Single-residue variants of a minibinder against glycerol-3-phosphate cytidylyltransferase

The starting design was a helical minibinder of 64 residues that could not be placed reliably on its target, a bacterial glycerol-3-phosphate cytidylyltransferase. All structures and binding effects described here were computed, not measured.

Target sequence: MKKVITYGTFDLFHIGHLNILKRAKALGDYLIVAVSSDEFNAIKGKKCQICDKDRMEIVKAIRYVDEVIPETCWDQKVKDIQEHDVDVFVMGDDWKDKFDELKDYCEVVYLPRTEGVSTTQIKDELKG

Starting binder sequence: QEEFFRYIVARFEPSRAGFQFLLARFLAAGKEGQRILERIIDSPEFREKRFALIDLLEEVEENQ

Backbone model:
């Protein structure tokens, strides 16, 4: 069984989120998604529209997602990869090569993002 | 000014207070602060802090 992990906030879930999860699942058999907690986002000065409990439940309901875990700190990625026997780590290609140190632990793949959609854009459009 | 930013990043602990201090400092330096942070992220000496610094750059970019 080939296990894939990806990380994200997944606030105001949109087609870009769905596409990255679909592409990540296609790299293996079992997709684990780590969703940032509200407390972790507060440390970064980030405030989500949807609380972490609901964001996790929404992601858990997506047909490509097999397991959801919280992201609560910056140094959990290696522990998550080892604890879950992860074969592939996936991130969007905005950060290409920035996670390459994880190659010591598993395959690292950077995926293109869906153009023209973002949580920030949705918030801006709703405001007017 | 890059030496100053490298100094404070070297002393940075991944905590709420540490992150928000760095964020305020990099934002105050505007686009130059952003360019310095991009170079710092690529530096081997800060490898163990890279994931926190990536999140910091994301916040700096969103607030420019």
């Amino acid at each position: 069984m080939k296990k894939v992990i990806t990380y994200g906030t997944f606030d105001l879930f949109h087609i870009g989120h769905l596409n990255i999860l679909k592409r990540a699942k296609a790299l293996g058999d079992y997709l684990i998604v780590a969703v940032s907690s509200d407390e972790f986002n507060a440390i970064k000065g980030k405030k989500c529209q949807i609380c972490d409990k609901d964001r996790m439940e929404i992601v858990k309901a997506i047909r490509y997602v097999d397991e959801v875990i919280p992201e609560t700190c910056w140094d959990q990625k290696v522990k998550d990869i080892q604890e879950h026997d992860v074969d592939v780590f996936v991130m969007g290609d905005d950060w290409k090569d920035k996670f390459d140190e994880l190659k010591d632990y598993c395959e690292v793949v950077y995926l293109p993002r869906t153009e023209g959609v973002s949580t920030t854009q949705i918030k801006d459009e709703l405001k007017g | 000014q890059e030496e100053f930013f490298r100094y404070i990043v070297a002393r940075f602990e991944p905590s709420r207070a540490g992150f928000q201090f760095l964020l305020a400092r990099f934002l105050a330096a505007g686009k130059e602060g952003q360019r310095i942070l991009e170079r710092i992220i690529d530096s081997p000496e800060f490898r163990e802090k890279r994931f926190a610094l990536i999140d910091l750059l994301e916040e700096v970019e969103e607030n420019q």

Each candidate carried one binder edit and was compared with the baseline, the best design up to that point. The first edit, S15->L, replaced a loop serine whose contacts could not be assigned. It was predicted to be deleterious. The binder's placement stayed uncertain, so no contact explained the result.

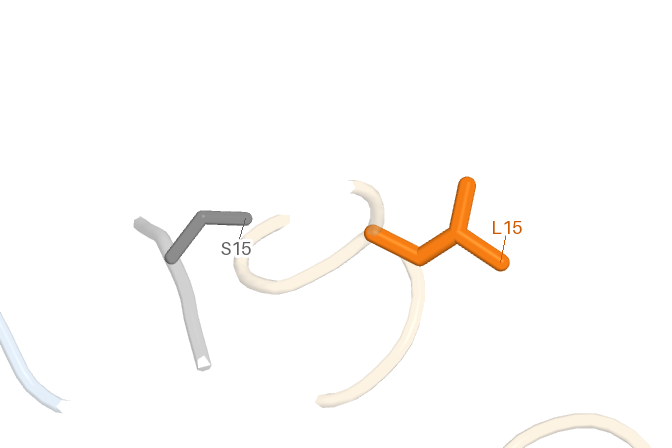
S15->L, with the old binder laid onto the new pose, the old side chain gray and the new one orange; target residues, blue in close-ups, are too distant to appear. The close-ups each come from a single predicted structure, whose polar contacts are dashed; only those that persist from model to model count as bonds in the text.

R16->L replaced an arginine in helix 2, also without assignable partners. The predicted effect was roughly neutral. This candidate had no dependable pose either, and the starting design remained the baseline.

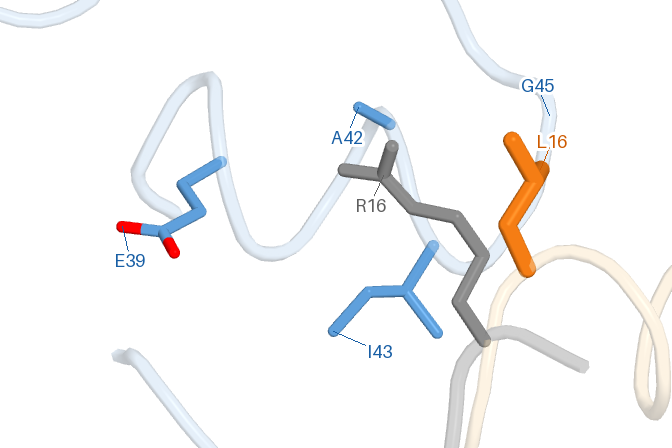
R16->L with target residues E39, A42, I43 and G45.

L23->K put a charge on helix 2 in place of a leucine whose contacts were likewise unknown. The edit was predicted to be beneficial and was carried forward. The binder now took a defined position, with K23 hydrogen bonding to the backbone of target K44 and G45. Lysine can donate hydrogen bonds to exposed carbonyls, as leucine cannot, which probably helped to locate the helix.

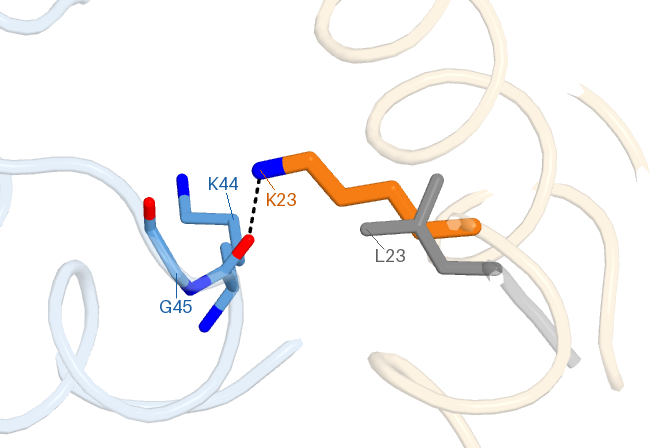
L23->K beside target K44 and G45.

K23->Q exchanged that backbone-binding lysine for an uncharged amide. The prediction was deleterious, and lysine stayed. Glutamine only grazed target K44, and binder Q20 lost its hydrogen bonds to the backbone of target A42 and I43. A polar group alone seemed insufficient without lysine's reach or charge.

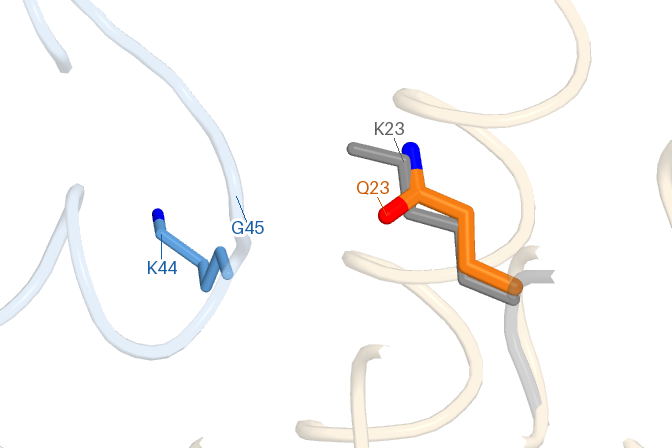
K23->Q beside target K44 and G45.

S15->N altered the loop serine, which now lay in faint contact with target I43. This was predicted to be about neutral and was not kept. Asparagine made the same marginal contact, consistent with a position at the rim of the interface.

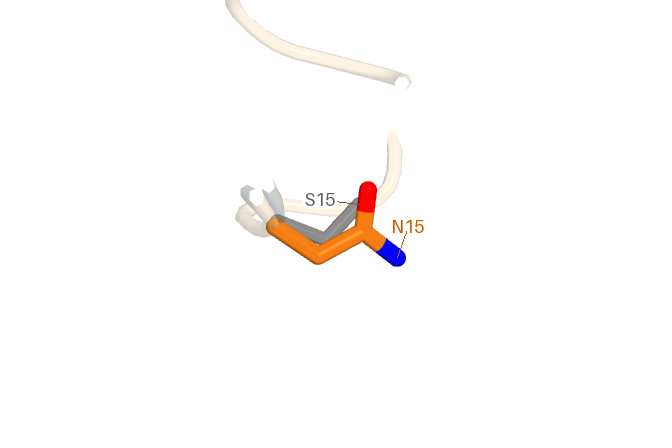
S15->N, with no target residue near enough to draw.

In helix 4, E61->R reversed the charge of a glutamate that brushed target W95. Predicted to be strongly beneficial, the edit entered the baseline. Arginine made only glancing contact with target D94 and W95, too little to explain so large a gain. Replacing repulsion from D94 with attraction was a plausible cause.

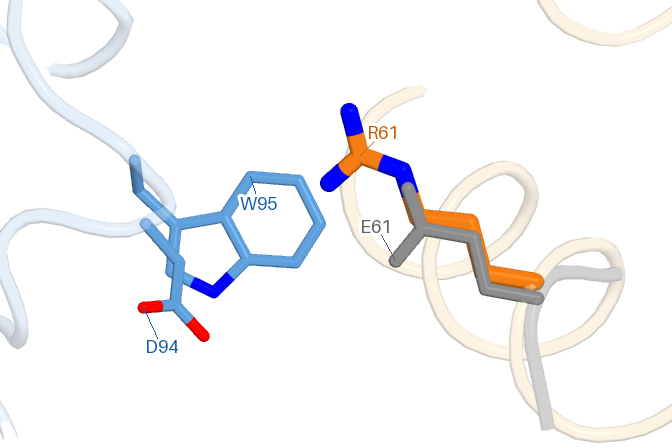
E61->R near target D94 and W95.

E38->D shortened a helix 3 glutamate that had no persistent contact with the target. It was predicted to be beneficial and joined K23 and R61 in the baseline. The aspartate formed a salt bridge with target K98, and binder R47 gained packing against target E101. The shorter, less flexible side chain may have held its carboxylate in a better place for pairing.

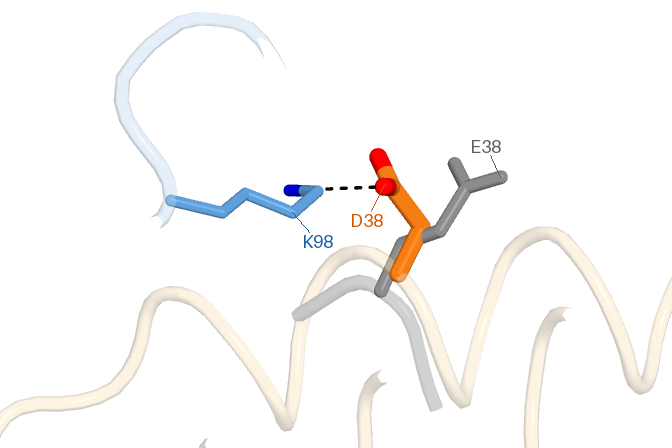
E38->D with target K98.

F51->V replaced a helix 4 phenylalanine nestled among target K77, F99, E101 and L102. The predicted effect was strongly deleterious. Valine lost all those partners and rested against target W74 instead, probably because it was too short to fill the space the ring had occupied.

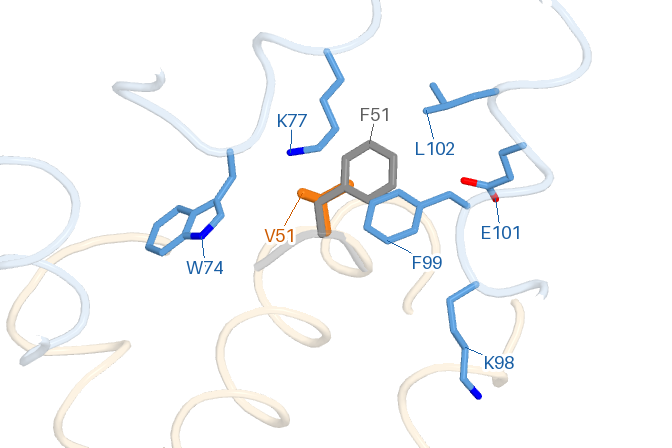
F51->V among target W74, K77, K98, F99, E101 and L102.

F19->L changed a helix 2 residue that lay against target K44 and W74. This candidate was predicted to be deleterious. Leucine kept W74 but traded K44 for I43, while binder Q20 and K23 lost their hydrogen bonds to the backbone of target I43 and K44. The aromatic ring may have set the helix in position for those bonds.

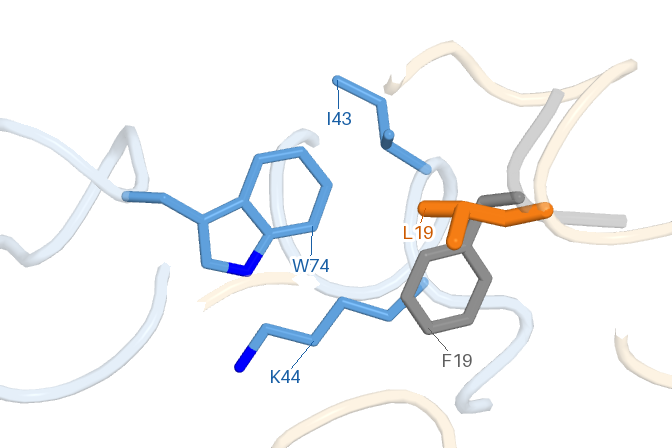
F19->L with target I43, K44 and W74.

L57->S placed a small polar residue in helix 4, where leucine leaned on target W95. A strongly deleterious effect was predicted. Serine still met W95, but the same Q20 and K23 hydrogen bonds disappeared, as did the salt bridge from binder D38 to target K98. Poorer hydrophobic cover of the tryptophan apparently unsettled distant parts of the interface.

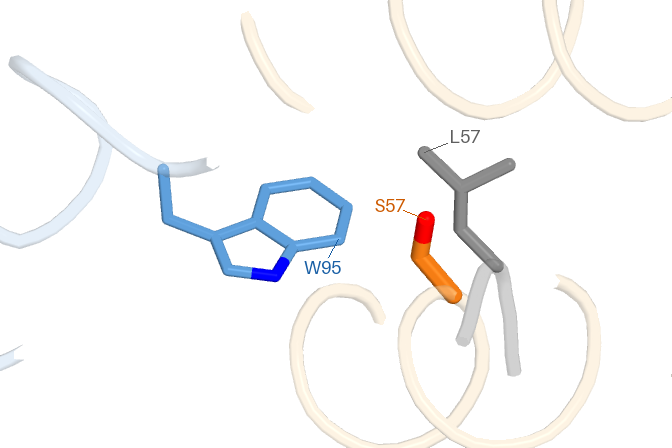
L57->S against target W95.

F51->L substituted an aliphatic side chain for the ring that contacted target K77, F99, E101 and L102. It was predicted to be deleterious. Leucine retained K77 and F99 and added target W74, but no longer reached E101 or L102. This partial filling could explain why it cost less than valine.

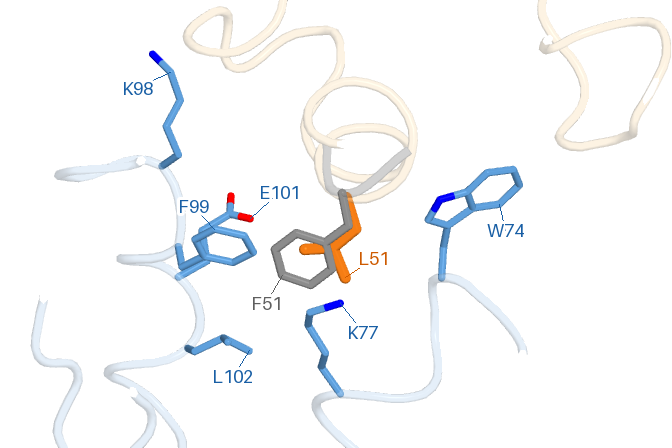
F51->L among target W74, K77, K98, F99, E101 and L102.

F51->Q put an amide in place of the same ring, between target K77 and L102. The prediction was again deleterious. Glutamine lay against target W74 and F99 and hydrogen bonded to K77, but that bond apparently did not repay the lost aromatic packing.

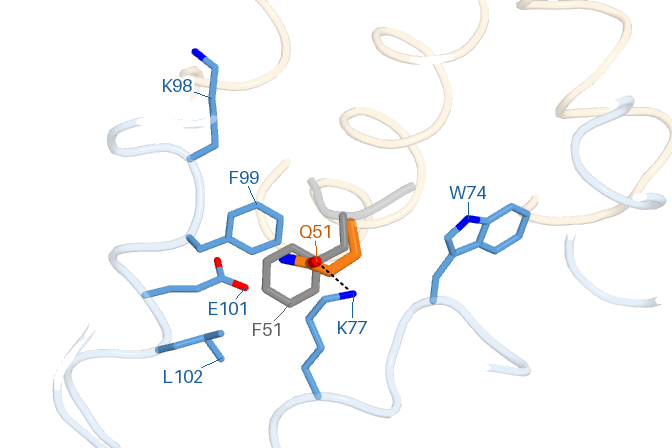
F51->Q among target W74, K77, K98, F99, E101 and L102.

R47->V replaced a helix 4 arginine that ran alongside target E101 and formed a salt bridge with it. The edit was predicted to be essentially neutral, leaving the baseline unchanged. Valine hardly reached E101. The bridge may have been dispensable because binder R50 also paired with that glutamate in the baseline.

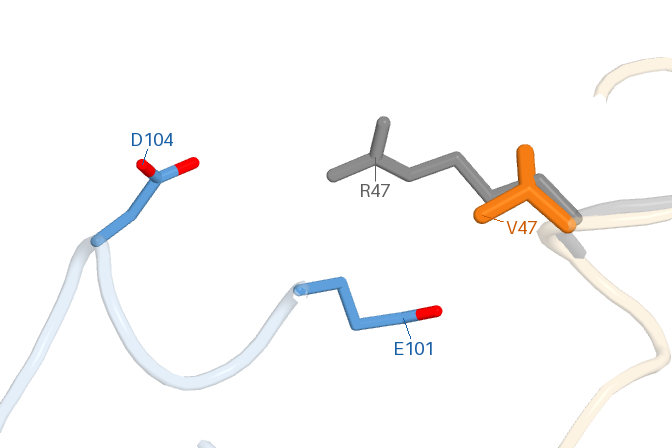
R47->V near target E101 and D104.

F51->I introduced a beta-branched residue where phenylalanine met target K77, F99, E101 and L102. It was predicted to be strongly deleterious. Like valine, isoleucine packed only against target W74. Since leucine is the same size and fared less badly, shape and reach toward K77 and F99 seemed to matter more than hydrophobicity alone.

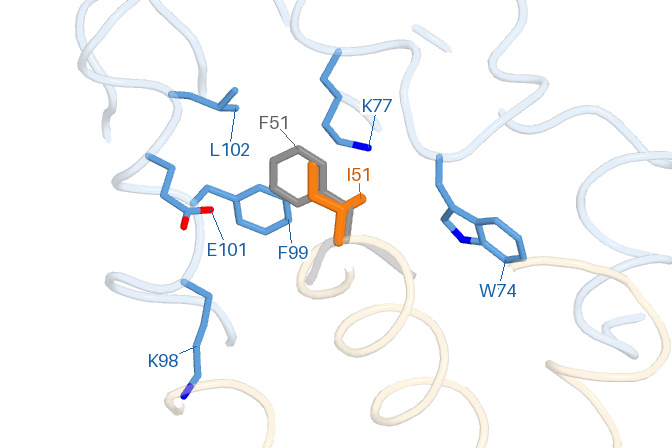
F51->I among target W74, K77, K98, F99, E101 and L102.

R50->K exchanged one basic residue for another in helix 4, at a salt bridge with target E101. The predicted outcome was close to neutral, and arginine was retained. Lysine gave up the bridge, settling against target K98 and hydrogen bonding to its backbone. The two arrangements were probably of similar worth.

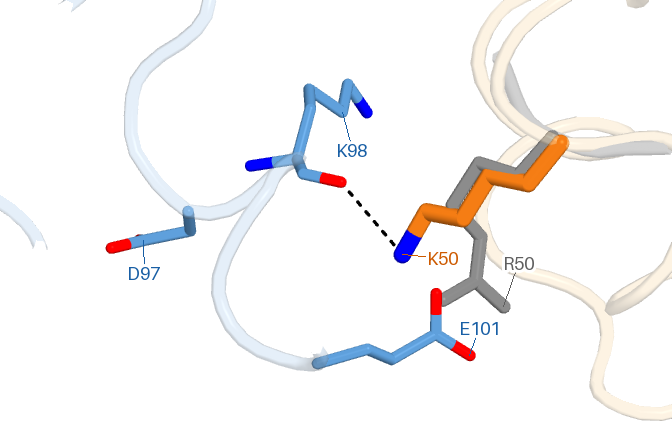
R50->K with target D97, K98 and E101.

I54->L moved the branch point of a helix 4 side chain seated against target W95, K98 and F99. This was predicted to be deleterious. Leucine kept the same partners, and binder Q20, R50 and R61 gained contacts, but binder I41 and R47 lost their packing against target K98 and E101, respectively. These mixed changes offered no clear explanation.

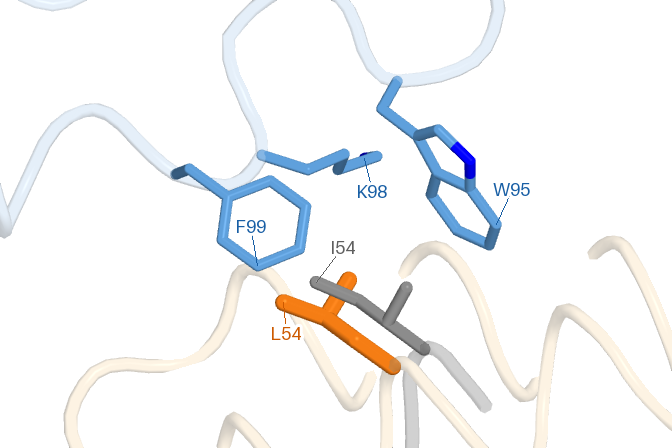
I54->L against target W95, K98 and F99.

L57->F put an aromatic ring where leucine covered target W95. The effect was predicted to be strongly deleterious. Phenylalanine still contacted W95, which also gained packing from binder I41 and a hydrogen bond from binder E58. However, binder D38 and I41 both lost their hold on target K98, suggesting that the extra bulk displaced helix 3.

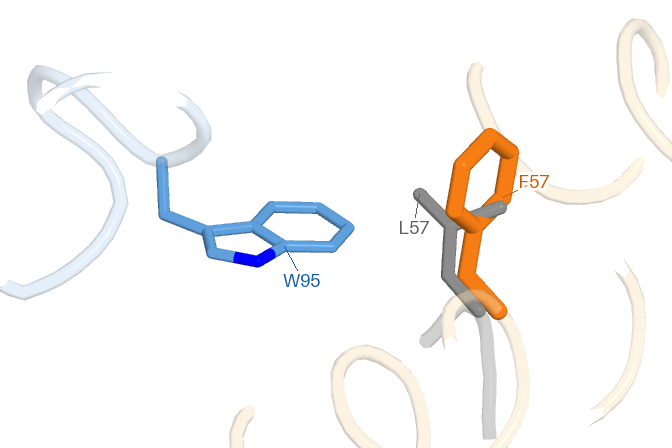
L57->F against target W95.

L57->D brought a carboxylate to the same contact with target W95. It too was predicted to be strongly deleterious, and the binder could no longer be positioned with confidence. Burying a charge against the indole ring was probably costly. Together, the edits here pointed to a need for a medium-sized hydrophobic side chain.

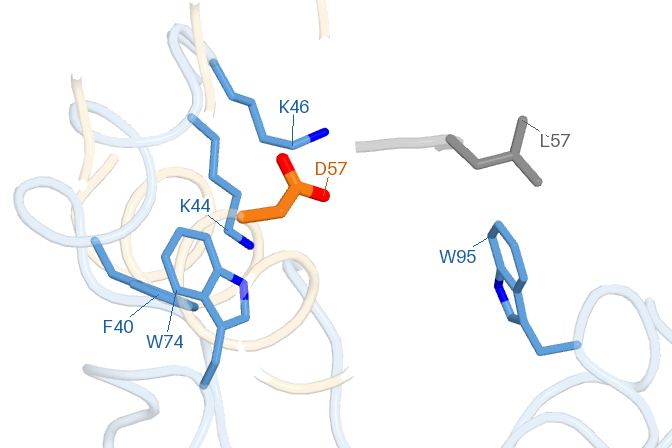
L57->D, laid onto the earlier design's pose, with target F40, K44, K46, W74 and W95.

R61->V placed a short, uncharged residue where arginine skimmed target D94 and W95. The prediction was deleterious. Valine made no lasting contact with the target. Arginine's advantage over both valine and glutamate fitted a benefit from positive charge near D94, although its greater tendency to form helices may also have contributed.

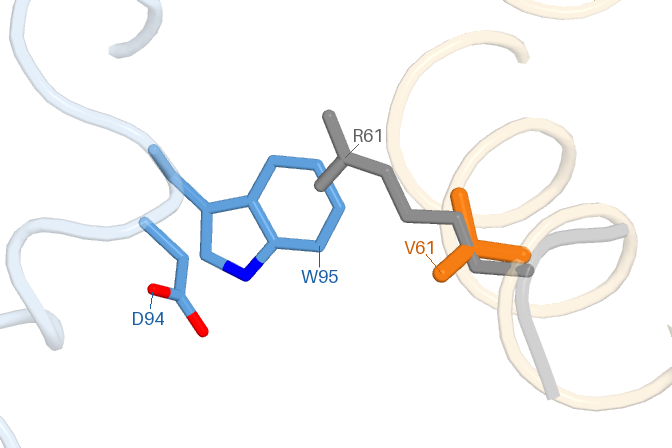
R61->V near target D94 and W95.

The best design overall combined L23->K, E61->R and E38->D. Together these edits were predicted to be strongly beneficial relative to the start, and the interface was modelled with confidence.

Final binder sequence: QEEFFRYIVARFEPSRAGFQFLKARFLAAGKEGQRILDRIIDSPEFREKRFALIDLLEEVRENQ

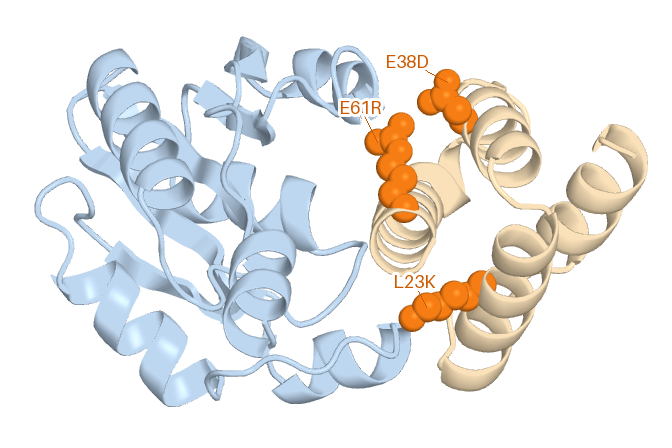
The final complex, with the target pale blue, the binder pale orange and the side chains that differ from the start shown as orange spheres.

The predictions favored a binder that covered target W74, W95 and F99 with closely fitted hydrophobic side chains. On helix 4, this meant phenylalanine at 51 reaching target K77, F99 and L102, isoleucine at 54 spanning W95 and F99, and leucine at 57 over W95. On helix 2, it meant phenylalanine at 19 against target K44 and W74.

Around that core, the predictions favored lysine at binder position 23 for the target backbone at K44, aspartate at 38 for target K98, and arginine at 61 near target D94. The final model also paired binder D42 with target K98, binder D55 with target K44, and binder E59 and E62 with target K46, though no edit tested these residues. Binder positions 47 and 50 tolerated the substitutions tried. The changes to avoid were smaller and especially beta-branched residues at 51; small polar, acidic or aromatic residues at 57; leucine at 19 or 54; and loss of the positive charge at 23 or 61.